The target is the N-terminal domain-containing protein of the type II secretion system GspE family from unclassified Candidatus Omnitrophota.

Target sequence: MRKIIQKQLGEILIDNQLITAQQLDQALKVQKEKGGLLGQVLVTLGFTTEEAIAQALTVQYGFPFLPLGGYEIDKEVAKSIPENVARQYGLVAVDRVGQVLTVAMSNPLNEQAVEDIEMVTHFKIQLFVSTATDINDAIKRCYLT

Starting minibinder: LYYLRKFKNKRELRMFYDAFFSIYNKARRAFRKKFGSFSELLKASYDYAIRQLERYLREMEAQ

Predicted complex (target, then binder):
Amino acid sequence: MRKIIQKQLGEILIDNQLITAQQLDQALKVQKEKGGLLGQVLVTLGFTTEEAIAQALTVQYGFPFLPLGGYEIDKEVAKSIPENVARQYGLVAVDRVGQVLTVAMSNPLNEQAVEDIEMVTHFKIQLFVSTATDINDAIKRCYLT
Amino acid sequence: LYYLRKFKNKRELRMFYDAFFSIYNKARRAFRKKFGSFSELLKASYDYAIRQLERYLREMEAQ
Repeated sequence: MRKIIQKQLGEILIDNQLITAQQLDQALKVQKEKGGLLGQVLVTLGFTTEEAIAQALTVQYGFPFLPLGGYEIDKEVAKSIPENVARQYGLVAVDRVGQVLTVAMSNPLNEQAVEDIEMVTHFKIQLFVSTATDINDAIKRCYLT
Repeated sequence: LYYLRKFKNKRELRMFYDAFFSIYNKARRAFRKKFGSFSELLKASYDYAIRQLERYLREMEAQ
């Protein structure tokens, strides 16, 4: 496998001609002012779609894709990650086999989030790509008490 | 697979291989009816991931 390139999501989307540099700059300003994940800001602004983001990450970086609608998640597995961390990084734990925790992320290129999850859970992390909408819906149903 | 650069040895790689197939099998069962417009992307991403895991296993066994 080729060495992993340390590109941010915005650069990848520009390289794939899904957004322009001007659109990225505008989205970064909105993100700075209002918070949230860059991918969701871009989608809310109408500059791209969640499907286009997921396709770029899948095709360009080889992350396997997992739709979460209709996928049953064991809530005890999901709760391995604190809810605030899951919401902050746009991710949810969906499966555990031994020492490996499978995590669906909207931006699996966020290496800081992966390191933080490893530190908190003490699991080895396997990454899948899901849309932010699917992840948000999964968080709602998994952390509901 | 981006996260595969973290594998230290053959035993660790086997753990990820097993974890991948657990979720692969669950996803196949869950989405049999829902593989419409996204079925090729889903299949391609899983086929690619399987090929990479098997390649890494072969490379480690050759050492």

All structures and binding effects described here are predicted by computation, and none is measured experimentally.

The first mutant makes the binder replacements Tyr3→Pro, Ser22→His and Phe31→Glu. In the starting design, the current lead, loop residue Tyr3 rests on target Gln126 and Leu127. In helix 1, Ser22 hydrogen-bonds to target Asp95 and Phe31 meets target Pro67. The mutant is predicted to bind far less strongly than the lead. No reliable bound structure emerges, so the cause is unclear.

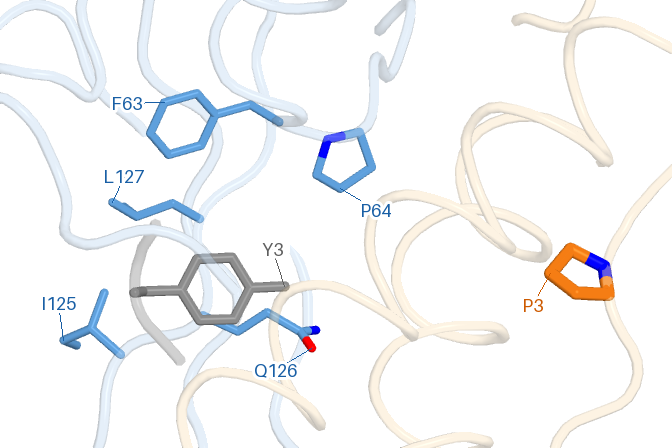
Tyr3→Pro overlaid on the lead's pose, with the old side chain gray, the new one orange and target residues, including Gln126 and Leu127, blue. The close-ups each come from a single predicted structure, whose polar contacts are dashed; the text counts only contacts that most of the models share.

Ile23→Phe and Lys34→Tyr both fall in helix 1. Ile23 sits among target Leu66, Tyr71, Thr102 and Phe128, while Lys34 grazes target Gly69 and Gly70. Computationally, this binder compares very unfavorably with the current lead. Its placement is uncertain, but a ring may be too bulky for the isoleucine's site.

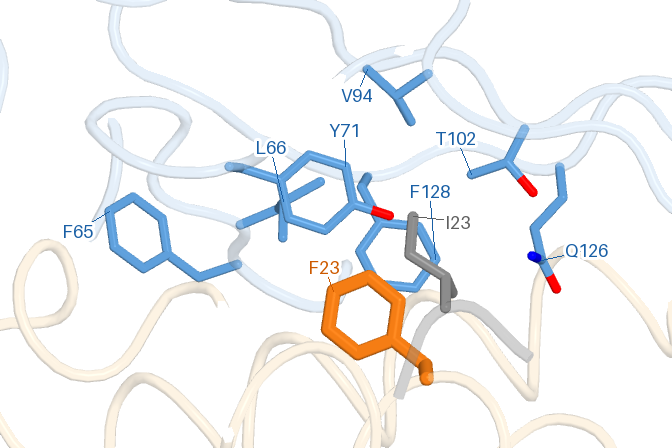
Ile23→Phe overlaid near target Leu66, Tyr71, Thr102 and Phe128.

Ile23→Val, Arg28→Glu and Phe31→Asn come together. Ile23 occupies that largely hydrophobic site, Arg28 has no lasting partner, and Phe31 touches target Pro67. The predicted direction for binding is sharply downward. The complex cannot be modelled reliably, though a smaller nonpolar surface could contribute.

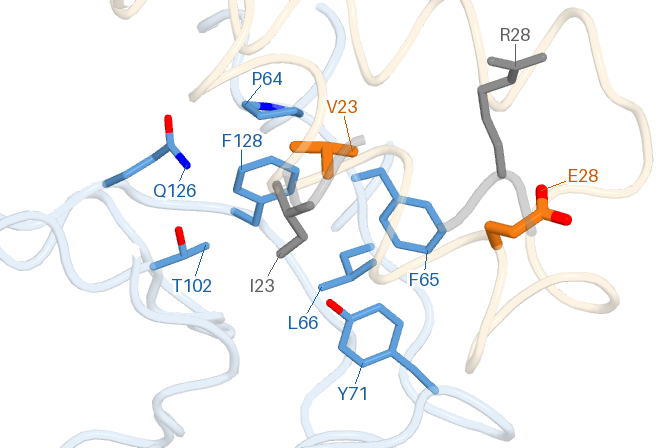
Ile23→Val and Arg28→Glu overlaid, with target Leu66, Tyr71 and Phe128.

The next mutant carries Tyr2→Trp, Phe20→Asn and Lys26→Glu. Tyr2 contacts target Phe63 and Glu111, and Phe20 lies against target Pro64, Gln126 and Phe128. Lys26 leans on target Tyr71 and forms a salt bridge with target Asp95. Modelled binding is far weaker than the current lead's. There is no dependable pose, but losing a ring and putting an acid near target Asp95 are both plausible costs.

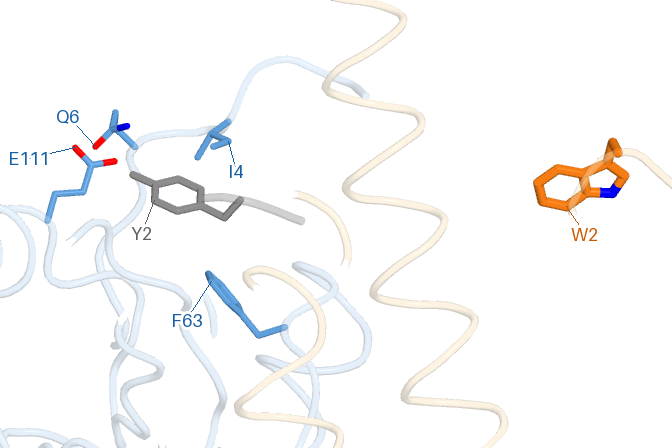
Tyr2→Trp overlaid near target Phe63 and Glu111.

Ile23→Val, Ala27→Val and Phe31→Glu run along one face of helix 1. Ile23 and, marginally, Ala27 touch target Leu66 and Tyr71, while Phe31 covers target Pro67. In the calculation, this binder fares much worse than the current lead. Without a trustworthy structure, the three effects cannot be separated.

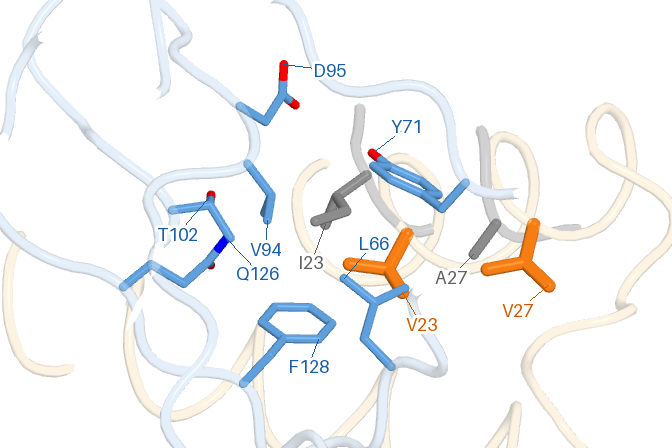
Ile23→Val and Ala27→Val overlaid near target Leu66, Tyr71 and Thr102.

Leu1→Met, Ile23→Gly and Tyr46→Ile follow. Leu1 brushes target Gly62 and Phe63, and Ile23 fills its hydrophobic site. Tyr46, in helix 2, contacts target Pro64, Phe65 and Phe128 and hydrogen-bonds to the Phe65 backbone. Expected binding moves steeply downward. The binder has no clear placement; glycine removes a side chain and may loosen the helix, while isoleucine lacks tyrosine's ring and hydroxyl.

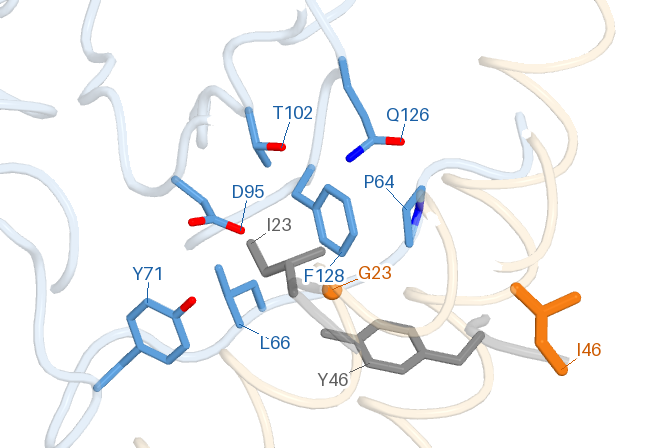
Tyr46→Ile and Ile23→Gly overlaid near target Pro64, Leu66 and Phe128.

Lys6→Glu is paired with Ser45→Gln. Loop residue Lys6 makes no persistent contact, and Ser45 in helix 2 only skims target Thr58, Phe63, Pro64 and Phe65. The mutant is predicted to bind more strongly than the current lead, and both replacements are carried forward. Glu6 also lacks a steady partner, but Gln45 hydrogen-bonds to the backbone of target Phe63. Binder Tyr2 gains bonds to the backbones of target Tyr61 and Leu127, while some packing elsewhere is lost. Glutamine's longer reach may explain the gain, although neither replacement is tested alone.

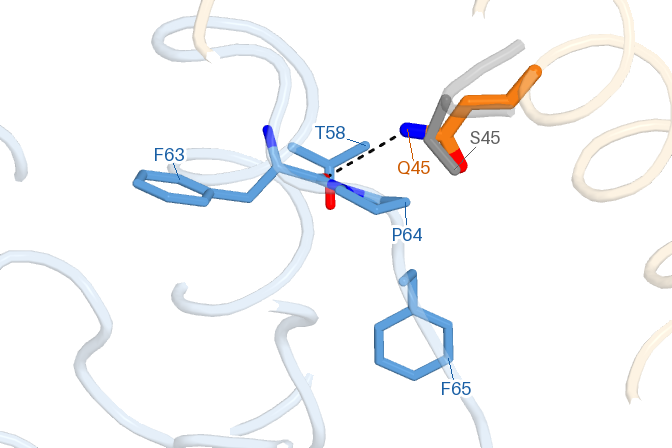
Ser45→Gln with target Thr58, Phe63, Pro64 and Phe65.

Phe20→Val and Tyr46→Ile replace two rings that both lie on target Pro64 and Phe128. Computationally, this binder compares unfavorably with the current lead. Val20 retains only target Gln126, and Ile46 holds no stable contact, giving up the bond to target Phe65. The shorter, branched side chains probably cannot span this patch.

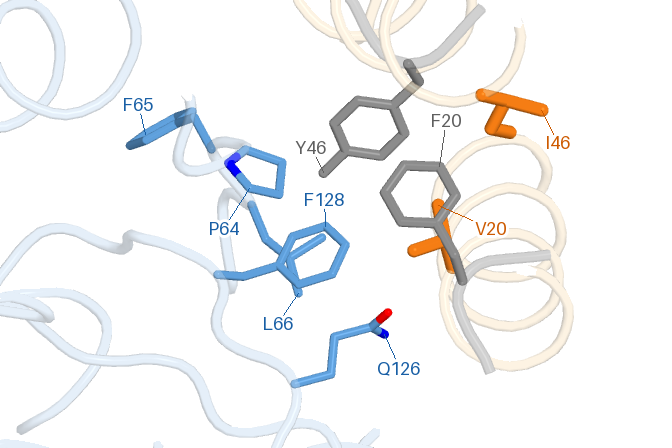
Phe20→Val and Tyr46→Ile with target Pro64, Phe65, Gln126 and Phe128.

Next are Ile23→His and Phe31→Val. In the current lead, Ile23 touches target Asp95, Thr102 and Phe128, and Phe31 still meets target Pro67. Predicted binding heads sharply downward. No convincing complex forms, and a polar ring may fit poorly where isoleucine sits.

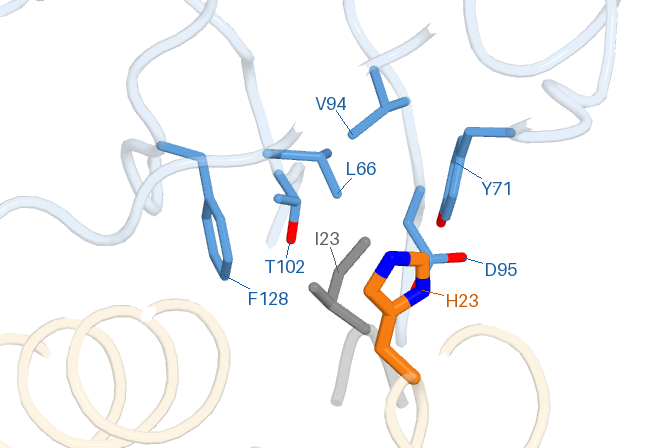
Ile23→His overlaid near target Asp95, Thr102 and Phe128.

Another mutant combines Arg5→Tyr, Met15→Glu and Phe31→Glu. Loop residue Arg5 scarcely reaches target Ile125, Met15 in helix 1 lies against target Gln99, Val100 and Lys124, and Phe31 sits on target Pro67. Modelled binding is stronger than the current lead's, and all three replacements are kept. Tyr5 settles against target Met1 and Arg2, Glu15 forms a salt bridge with target Lys124, and Glu31 preserves the proline contact. The added packing and charge pairing may both help, but their shares are unknown. Phe31→Glu also appears in two earlier rejected mutants, which shows how little a combined result says about one replacement.

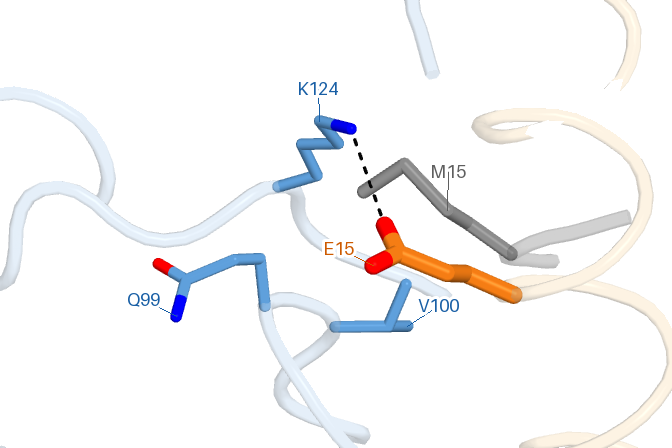
Met15→Glu with target Gln99, Val100 and Lys124.

Tyr3→Phe accompanies two reversions, Tyr5→Arg and Glu15→Met. Tyr3 now only grazes target Arg2, Lys3 and Tyr61, while Tyr5 and Glu15 hold the contacts just described. In the calculation, this binder fares far worse than the current lead. Phe3 reaches target Pro64, Arg5 bonds to the backbone of target Ile125, and Met15 touches target Gln99 and Lys124. These contacts apparently do not make up for the tyrosine packing and salt bridge, though Phe3 could carry its own cost.

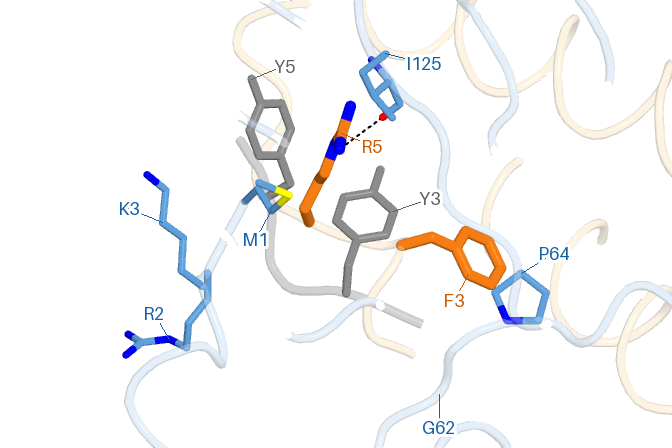
Tyr3→Phe and Tyr5→Arg with target Met1, Arg2, Pro64 and Ile125.

Phe20→Tyr adds a hydroxyl to the ring on target Pro64, Gln126 and Phe128, and Lys26→His replaces the partner of target Tyr71 and Asp95. The computed direction for binding is steeply downward. Tyr20 keeps the same neighbors, and His26 hydrogen-bonds to target Tyr71 and the Glu72 backbone. However, the salt bridge disappears, as does the bond from binder Tyr46 to target Phe65. Those losses may outweigh the new bonds.

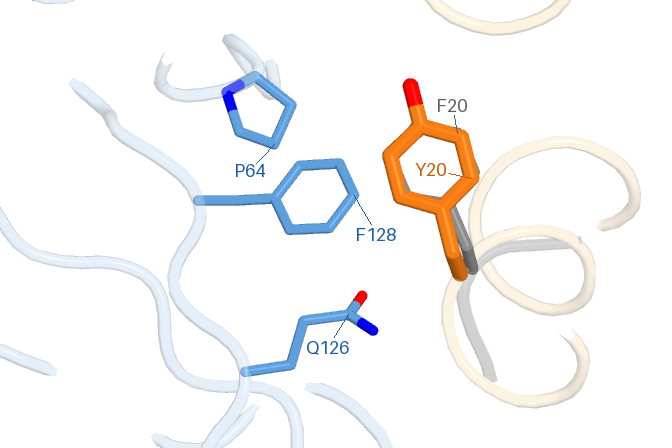
Phe20→Tyr with target Pro64, Gln126 and Phe128.

Leu1→Arg and Ala27→Met alter two glancing contacts, Leu1 with target Tyr61 and Gly62, and Ala27 with target Leu66 and Tyr71. The mutant is predicted to bind much less strongly than the current lead. Arg1 remains peripheral, while Met27 presses against target Leu66 and Pro67. Binder Gln45 loses its backbone bond, which in this lead goes to target Phe65, and binder Tyr46 leaves target Pro64. The added bulk may displace helix 2.

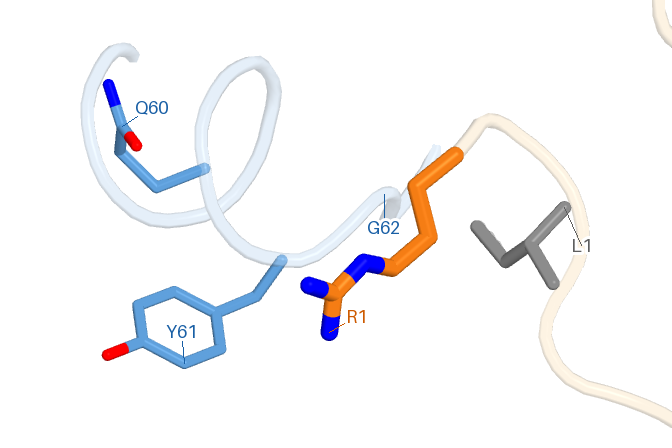
Leu1→Arg with target Gln60, Tyr61 and Gly62.

Leu1→Gly, Ile23→Val and Gln45→Asn each shorten a side chain. Leu1 skims target Tyr61, Ile23 contacts target Leu66, Asp95, Thr102 and Phe128, and Gln45 engages target Pro64 and Phe65. Computationally, this binder compares very unfavorably with the current lead. Gly1 stays marginal, and Val23 and Asn45 keep their predecessors' partners, so local contacts do not explain the result. Binder Phe16 does lose target Val100, Lys124 and Ile125, suggesting a shift in helix 1.

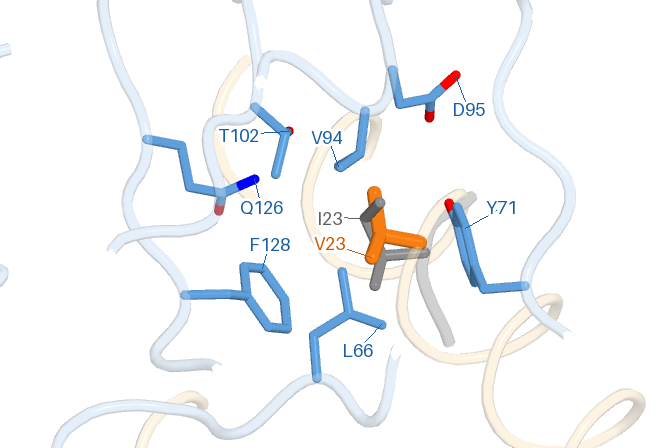
Ile23→Val with target Leu66, Tyr71, Asp95, Thr102 and Phe128.

Phe20→Val and Lys26→Val replace the ring on target Pro64, Gln126 and Phe128 and the charge paired with target Asp95. Expected binding goes sharply downward. No reliable pose is found, but valine presumably supplies neither the ring's reach nor the lysine's attraction.

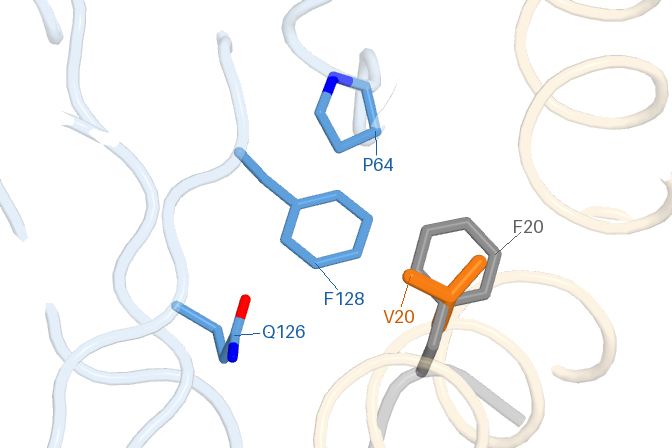
Phe20→Val overlaid near target Pro64, Gln126 and Phe128.

Leu1→Ser, Glu31→Val and Gln45→Arg are combined. Leu1 lies loosely by target Tyr61 and Gly62, Glu31 rests on target Pro67, and Gln45 bonds to the backbone of target Phe65. Modelled binding is far weaker than the current lead's. The bound arrangement is unresolved, though arginine may be too large for the glutamine's place.

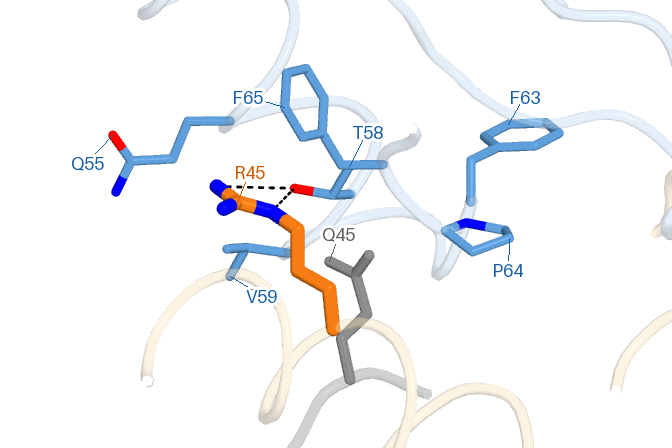
Gln45→Arg overlaid near target Thr58, Phe63, Pro64 and Phe65.

The best design overall carries Arg5→Tyr, Lys6→Glu, Met15→Glu, Phe31→Glu and Ser45→Gln. It is predicted to bind far better than the starting design, and its interface is modelled with confidence.

Final sequence: LYYLYEFKNKRELREFYDAFFSIYNKARRAERKKFGSFSELLKAQYDYAIRQLERYLREMEAQ

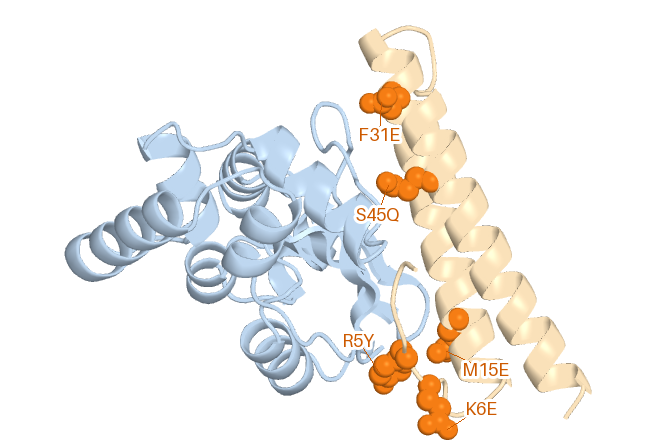
The final complex, with the target pale blue, the binder pale orange and side chains that differ from the start as orange spheres.

For this target, the predictions favor a closely fitted, largely aromatic core. Binder Phe20 and Tyr46 share target Pro64 and Phe128, Ile23 sits by target Leu66 and Thr102, and Phe16, which is never varied, covers target Val100 and Lys124 through Gln126. Around that core they favor complementary polar groups: binder Glu12 and Glu15 facing target Lys124, Ser22 and Lys26 facing target Asp95, and Gln45 and Tyr46 bonding to the backbone of target Phe65. Binder Tyr5 adds packing at the target's N-terminus, while position 31 can contact target Pro67 without a ring.

The predictions disfavor mutants that shrink the rings at binder positions 20 and 46, replace Ile23, remove the positive charge at 26, enlarge Ala27 or exchange Gln45 for asparagine or arginine. Because every mutant carries several replacements, each of these preferences is an inference from combinations.